# Side-chain replacements in a minibinder against HypC

The target is the bacterial hydrogenase assembly chaperone HypC: MCLSIPSKVLSIDENNFAIVETLGIKRGVSLDLISQKVEVGDYVLIHVGFAMEKIDTQSALESLKIYQQIVDDMKSGKIPCDDGDMGLEEMQKNEI

The starting design is a 67-residue minibinder: GRARSAADFSRDRLRLLLRALRREQRQVDRLARFYAGEPGGRRIRRLIRQMRREVRRALRRVERRLA

Folding the sequences together gives this model.
Amino acid sequence: MCLSIPSKVLSIDENNFAIVETLGIKRGVSLDLISQKVEVGDYVLIHVGFAMEKIDTQSALESLKIYQQIVDDMKSGKIPCDDGDMGLEEMQKNEI
Amino acid sequence: GRARSAADFSRDRLRLLLRALRREQRQVDRLARFYAGEPGGRRIRRLIRQMRREVRRALRRVERRLA
């Protein structure tokens, strides 16, 4: 997936590594590039295995409905998705 | 606190992140074009503007580390 979708933080270990959930899928991400304090339950924006920005929960929940619409349009072929086989594989390295 | 030092990231990983961010930027630009004329799309267009800003911030951060 070539978009950053709000992801909920499920757990954080002592190495600043988090398990997050994105549209029902769990994956591991590093918190090393985010300057804000992150806690379990927070929503973050992920880029290739790194959380880079925290967003407030209400904004995240509202935007996820709109993200789902965008994802559906891309999967249906209405909008070309960038050929990101390498990028998709790189993001999948962080899946649990 | 800032992210861990550049020694914690290989140059190859930062280049992969840069490529993925540029790919994301192109995708967001496509979304902006597609939804520009969509009836009832005010909320989607607002989200896309926010996404564009977020991707630009991320790109600047990674480019600075690779400079």

The site on HypC includes its N-terminal Cys2 to Ser4, a strand surface around His47, Phe50 and Met52, a helix bearing Ile66, Tyr67 and Ile70, and a loop from Lys78 to Asp82. The binder lays two helices across it. All structures and outcomes here are predictions from a structural model, unverified by measurement.

Each trial modifies the incumbent, the best design so far. Replaced residues always belong to the binder, and their partners are marked as the target's.

## Trial 1: Arg4 to His, Leu47 to Val

Arg4, in a loop, has no lasting partner, while Leu47, in the second helix, rests on target Ile66 and Tyr67. After these replacements, predicted affinity holds. His4 stays free, and the shorter Val47 keeps only target Ile66, an apparently tolerable loss. A tie leaves the incumbent unchanged.

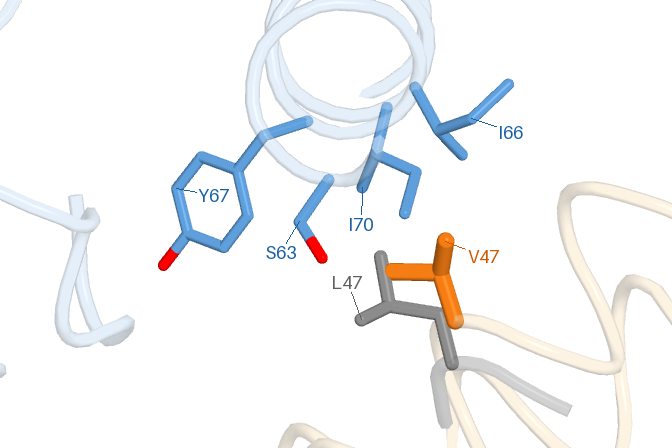
Leu47 to Val, with the old side chain gray, the new one orange, and target Ser63, Ile66, Tyr67 and Ile70 blue. In every panel, a dashed line is a polar contact in that particular model; some don't hold up in repeat predictions, and the text doesn't count them.

## Trial 2: Glu24 to Trp, Ile44 to Val, Met51 to Trp

In the first helix, Glu24 lies against target Cys2 and Leu3 and hydrogen-bonds to target His47 and the Ser4 backbone. In the second, Ile44 meets target Ile66, Gln69 and Ile70, and Met51 meets target Leu3 and Tyr67.

At first look, this set seems to hurt predicted binding severely. The binder can no longer be placed reliably, so its new contacts are unknown. Lost hydrogen bonds and crowding by two tryptophans are plausible causes.

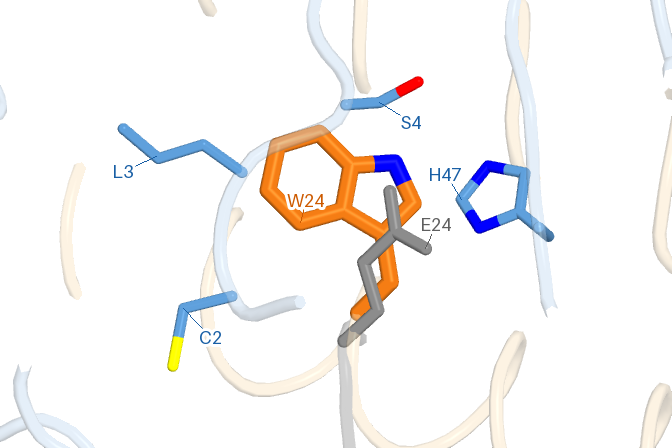
Glu24 to Trp beside target Cys2, Leu3, Ser4 and His47.

## Trial 3: Arg4 to Ala, Arg43 to Glu, Arg61 to Ile

Arg4 is free, and Arg43 touches target Ile66. Arg61, late in the second helix, leans on target Met52 and hydrogen-bonds to the backbone of target Leu33 and Met52. With the replacements in place, modelled binding stays level. Ala4 is free, Glu43 only grazes its partner, and Ile61 retains target Met52. Nonpolar contact may be enough at position 61.

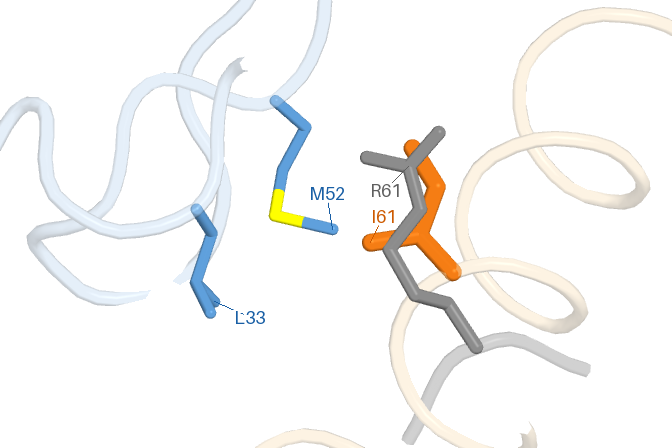
Arg61 to Ile beside target Leu33 and Met52.

## Trial 4: Leu17 to Ile, Arg26 to Lys

In the first helix, Leu17 covers target His47, Val48 and Phe50, and Arg26 forms a salt bridge with target Asp82. This variant is expected to bind on par with the incumbent. Ile17 loses target His47 and Lys26 loses the bridge, suggesting that neither contact is essential.

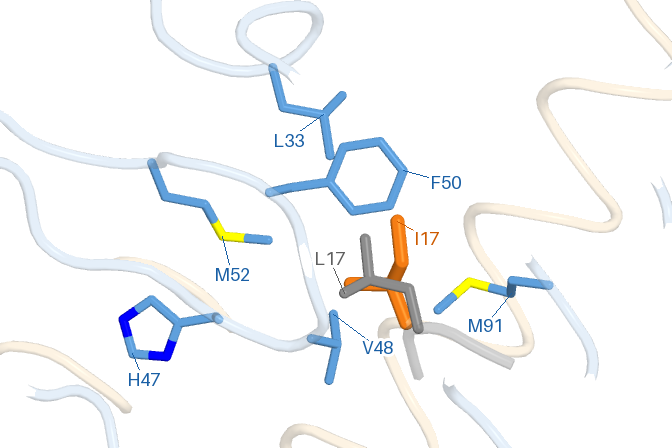
Leu17 to Ile near target His47, Val48 and Phe50.

## Trial 5: Arg23 to Lys, Ile44 to Met

Arg23 brushes target Asp82 and Asp83, while Ile44 sits on the target helix. The computed call is that binding is flat. Met44 keeps the same partners, and Lys23 gains a salt bridge to target Asp85. Such bridges often yield little when water competes for the charges, which may apply here.

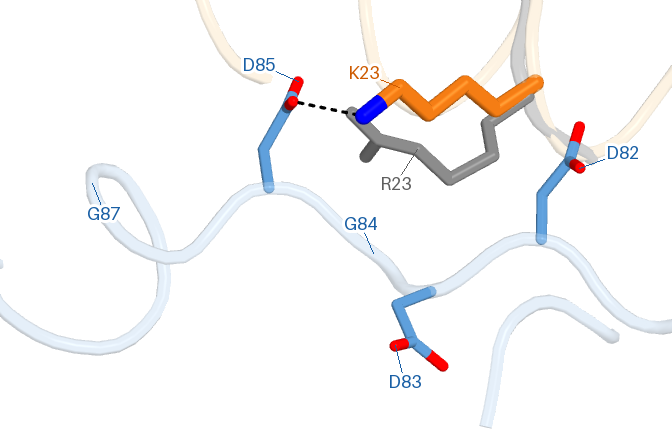
Arg23 to Lys near target Asp82, Asp83 and Asp85.

## Trial 6: Phe34 to Tyr, Glu54 to Asp, Arg56 to Glu

Phe34, late in the first helix, lies on target Lys78 and Ile79. In the second, Glu54 touches target Leu45, and Arg56 has no regular partner. As a result of the replacements, predicted affinity increases, and all three enter the incumbent.

Tyr34 and Asp54 keep those partners, though Asp54 sits near the like charge of target Glu53. Glu56 is free, and binder Arg13 picks up target Met91. These contacts do not clearly explain the gain.

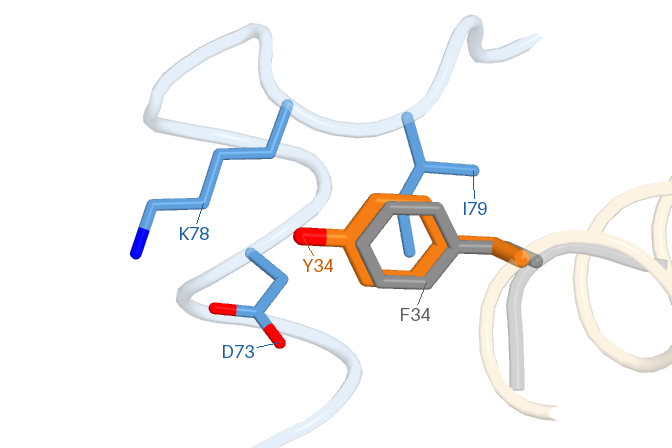
Phe34 to Tyr beside target Asp73, Lys78 and Ile79.

## Trial 7: Leu14 to Met, Arg19 to Phe, Glu24 to Ile

Along the first helix, Leu14 touches target Leu33, Arg19 is free, and Glu24 engages the target's N-terminus and His47. This combination seems to hurt modelled binding badly. Met14 adds target Phe50 and Phe19 finds no partner, while Ile24 merely rests on target His47. Isoleucine's side chain cannot make glutamate's hydrogen bonds, probably the main cost.

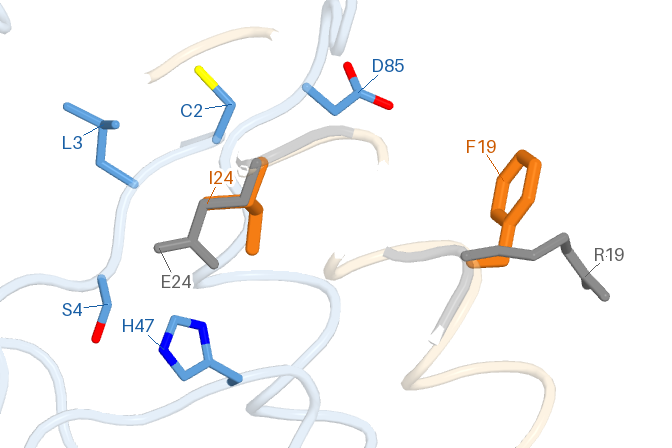
Glu24 to Ile and Arg19 to Phe, with target Cys2, Leu3, Ser4, His47 and Asp85.

## Trial 8: Phe9 to Val, Leu21 to Ile

Phe9, in the opening loop, touches the target's last residue, Ile96, and Leu21 meets target His47. With both replacements in place, predicted binding rises, and this becomes the incumbent. Ile21 keeps its partner, whereas Val9 settles on target Leu33 and Phe50. That hydrophobic patch may seat the loop better than a chain end does, although neither replacement is tested alone.

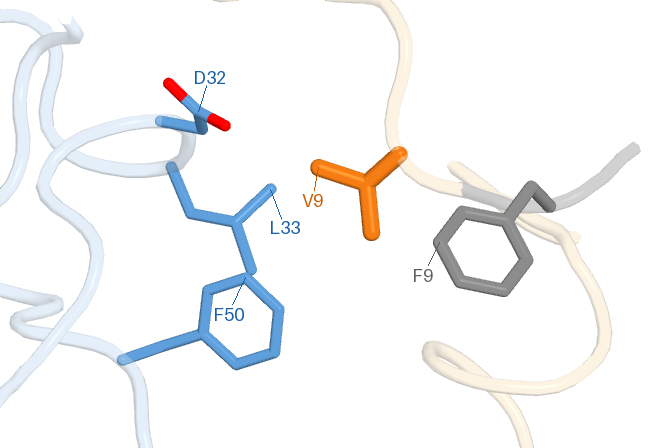
Phe9 to Val near target Asp32, Leu33 and Phe50, with the old binder overlaid on the new pose.

## Trial 9: Ala3 to Pro, Asp54 to Glu

Ala3 is a free loop residue, and Asp54 touches target Leu45 near target Glu53. The variant is predicted to match the incumbent. Pro3 stays free, and Glu54 keeps the packing without the close like charge. Aspartate therefore seems an unlikely source of the gain in trial 6.

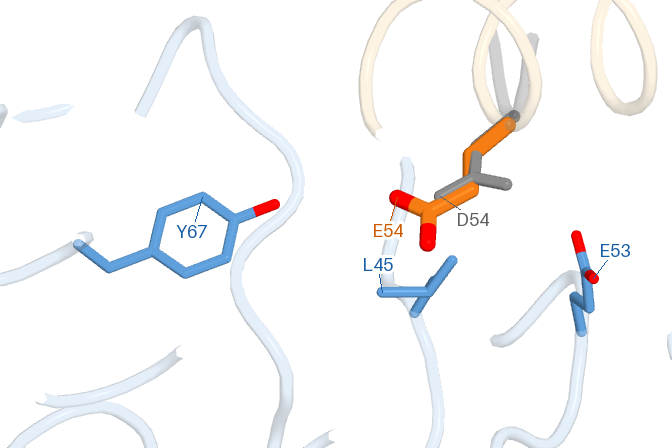
Asp54 to Glu beside target Leu45, Glu53 and Tyr67.

## Trial 10: Leu17 to Ile, Arg30 to Gly, Leu31 to Ile

Leu17 now touches target His47 and Phe50. Arg30 lies on target Pro80 and pairs with target Asp82, while Leu31 nestles among target Leu3, Ile70 and Ile79. The prediction here is that binding is sharply down.

Ile17 trades target His47 for Val48, Ile31 keeps its partners, and Gly30 loses both of arginine's. Since Ile17 is tolerated in trial 4, suspicion falls on glycine, which also destabilizes helices, though Ile31 may contribute.

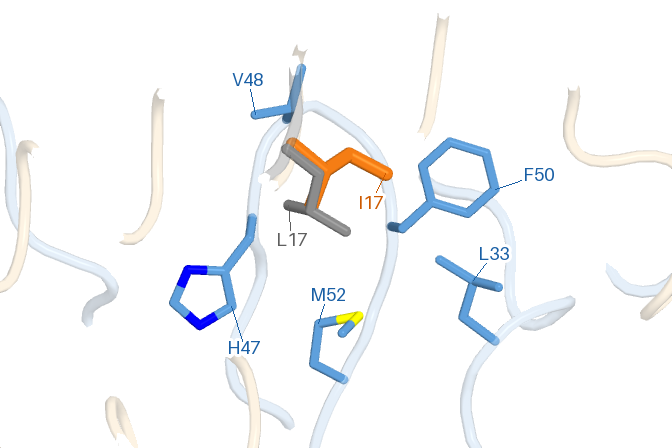
Leu17 to Ile among target Leu33, His47, Val48, Phe50 and Met52.

## Trial 11: Ile21 to Leu, Tyr34 to Phe, Arg61 to Phe

Ile21 meets target His47, Tyr34 meets target Lys78 and Ile79, and Arg61 bonds to the target backbone. Following these replacements, computed affinity holds. The two restored residues keep their partners, and Phe61 lies against target Leu33 and Met52 without hydrogen bonds. Unless Phe61 masks a loss, Ile21 and Tyr34 probably contribute little to the earlier gains.

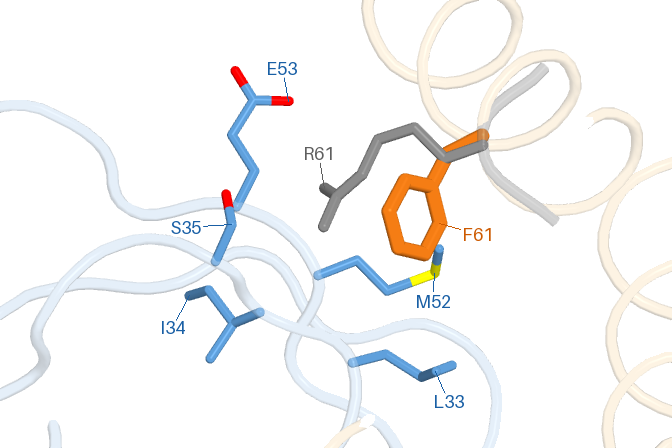
Arg61 to Phe near target Leu33 and Met52.

## Trial 12: Ala3 to Pro, Ser5 to Asn

In the opening loop, Ala3 is free and Ser5 skims target Asp32. The pair seems neutral for predicted binding. Pro3 and Asn5 behave like their predecessors, presumably too peripheral to matter.

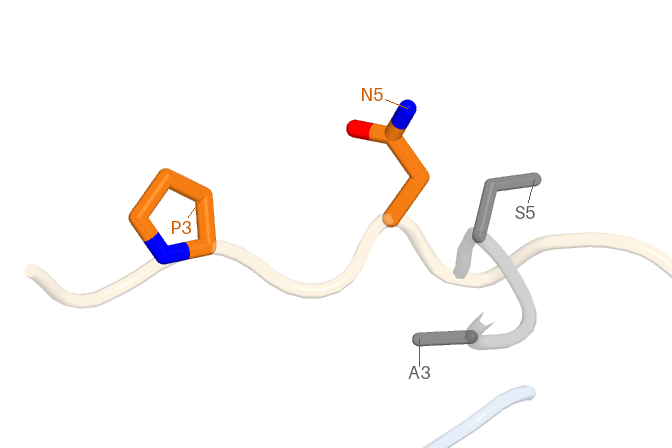
Ser5 to Asn and Ala3 to Pro, with no target residue near enough to draw.

## Trial 13: Arg57 to Lys, Arg61 to Met

Arg57 forms a salt bridge with target Glu53, a helical turn from where Arg61 engages target Leu33 and Met52. With both replaced, modelled binding stays level. Lys57 preserves the bridge and adds packing, and Met61 retains only target Met52. The backbone hydrogen bonds again appear dispensable.

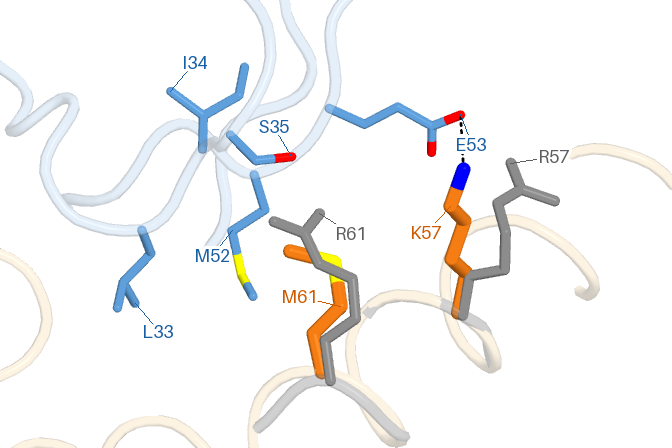
Arg61 to Met and Arg57 to Lys near target Leu33, Met52 and Glu53.

## Trial 14: Leu14 to Val, Tyr35 to Asn

Leu14 touches target Leu33, while Tyr35 covers target Ile70 and Ile79 and hydrogen-bonds to target Asp73. This variant is expected to bind far more weakly than the incumbent. Neither new residue keeps a stable contact, and binder Tyr34 loses target Lys78. Both side chains seem too short, loosening the two ends of the first helix.

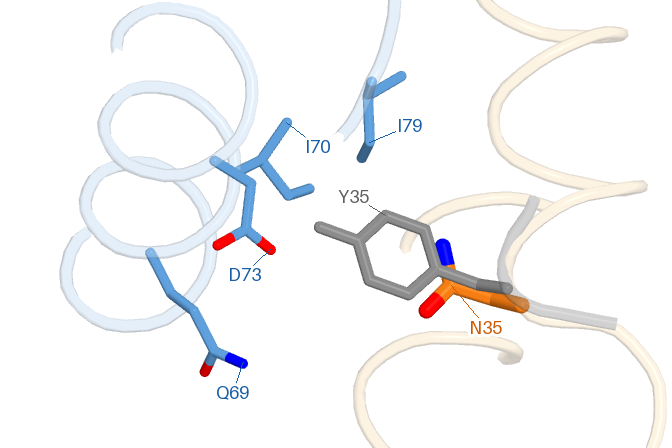
Tyr35 to Asn beside target Gln69, Ile70, Asp73 and Ile79.

## Trial 15: Arg30 to Lys, Ala58 to Leu

Arg30 engages target Pro80 and Asp82, and Ala58, in the second helix, sits against target His47 and Met52. The model's call is that binding is steeply down.

Lys30 keeps the salt bridge but loses target Pro80. Leu58 keeps its partners, yet binder Leu14, Leu17 and Ile21 lose target Leu33, Phe50 and His47 respectively, with Leu17 shifting onto target Val48 and Met52. The larger leucine may wedge the surfaces out of register, though its effect cannot be separated from lysine's.

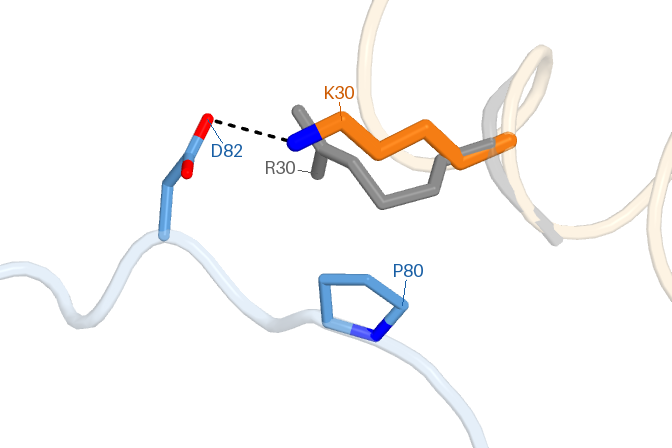
Arg30 to Lys beside target Pro80 and Asp82.

## Trial 16: Ala6 to Gly, Leu47 to Phe

Ala6 grazes target Asn16 and Asp32, and Leu47 rests on target Ile66 and Tyr67. As a result of the replacements, predicted affinity decreases. Gly6 is free, and Phe47 meets target Ser63, Ile66 and Ile70. Binder Met51 loses target Tyr67, and binder Arg30 loses target Pro80. The ring may be too bulky for a spot that accepts valine, and glycine may loosen the loop.

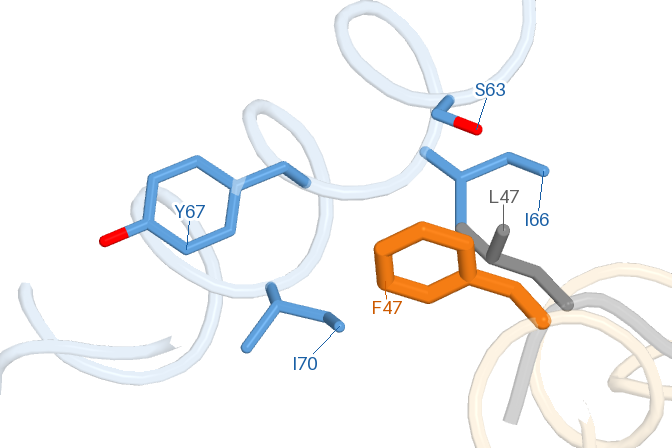
Leu47 to Phe beside target Ser63, Ile66, Tyr67 and Ile70.

## Trial 17: Glu24 to Gly, Met51 to Leu

Glu24 holds the target's N-terminus and His47, and Met51 spans target Leu3 and Tyr67. The pair seems to hurt computed binding greatly. Gly24 scarcely reaches target Cys2 and Leu3, Leu51 keeps only target Tyr67, and contacts slip elsewhere. Losing glutamate's hydrogen bonds is a likely cause that also fits the tryptophan and isoleucine variants.

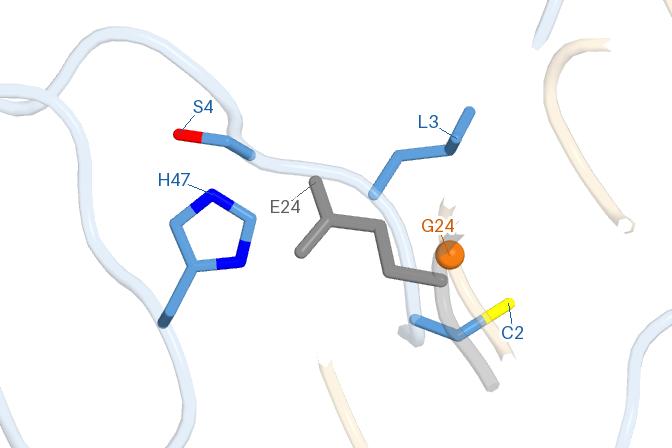
Glu24 to Gly beside target Cys2, Leu3, Ser4 and His47.

## Trial 18: Arg23 to His, Arg26 to Tyr, Tyr34 to Trp

Both arginines only brush target Asp82 in the incumbent, and Tyr34 lies on target Lys78 and Ile79. With these replacements in place, predicted binding falls. His23 touches target Asp85, Tyr26 is free, and Trp34 extends to target Pro80. Despite gains elsewhere, binder Gln27 and Arg30 both lose their hold on that proline, and Gln27 leaves target Cys2. Tryptophan may be displacing more useful contacts.

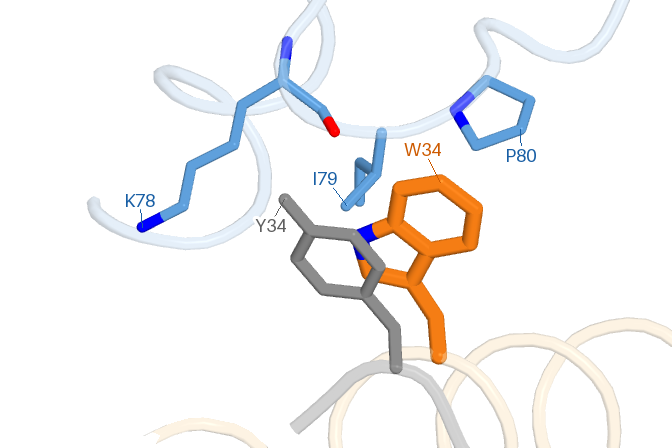
Tyr34 to Trp beside target Lys78, Ile79 and Pro80.

## The final design

The best design is the incumbent from trial 8, predicted to bind better than the start. It carries Phe9 to Val, Leu21 to Ile, Phe34 to Tyr, Glu54 to Asp and Arg56 to Glu.

Its sequence is: GRARSAADVSRDRLRLLLRAIRREQRQVDRLARYYAGEPGGRRIRRLIRQMRRDVERALRRVERRLA

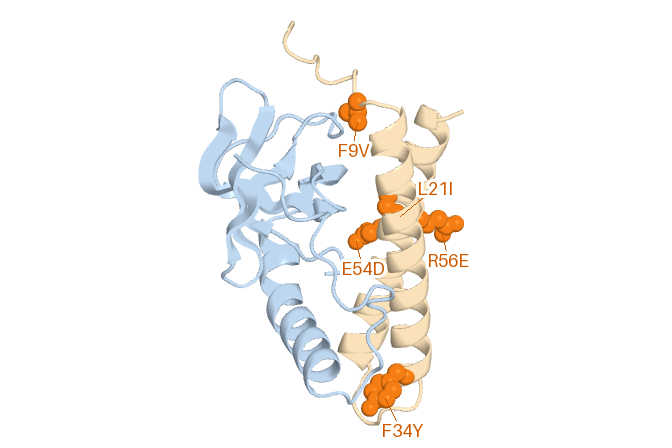
The final complex, with the target pale blue, the binder pale orange and the replaced side chains as orange spheres.

## What HypC wants from a binder

Because the replacements come in groups, each preference is an inference. The predictions most consistently favor binder Glu24, hydrogen-bonded to target Ser4 and His47. They also favor keeping binder Gln27 and Arg30 on the target's Pro80 loop, and Tyr35 reaching target Ile70, Asp73 and Ile79.

Around these, they favor hydrophobic side chains of fitting size: binder Val9 and Leu14 at target Leu33, leucine or isoleucine at 17 and 21 on the target strands, Leu31 and Met51 at target Leu3, and phenylalanine or tyrosine at 34. Against the target helix, binder position 44 accepts isoleucine or methionine, and 47 leucine or valine. Positions 3 to 5 and 61 appear permissive.

The predictions disfavor removing the binder's Glu24 or Arg30, shortening positions 14 and 35 together, and adding much bulk at 34, 47, 51 or 58.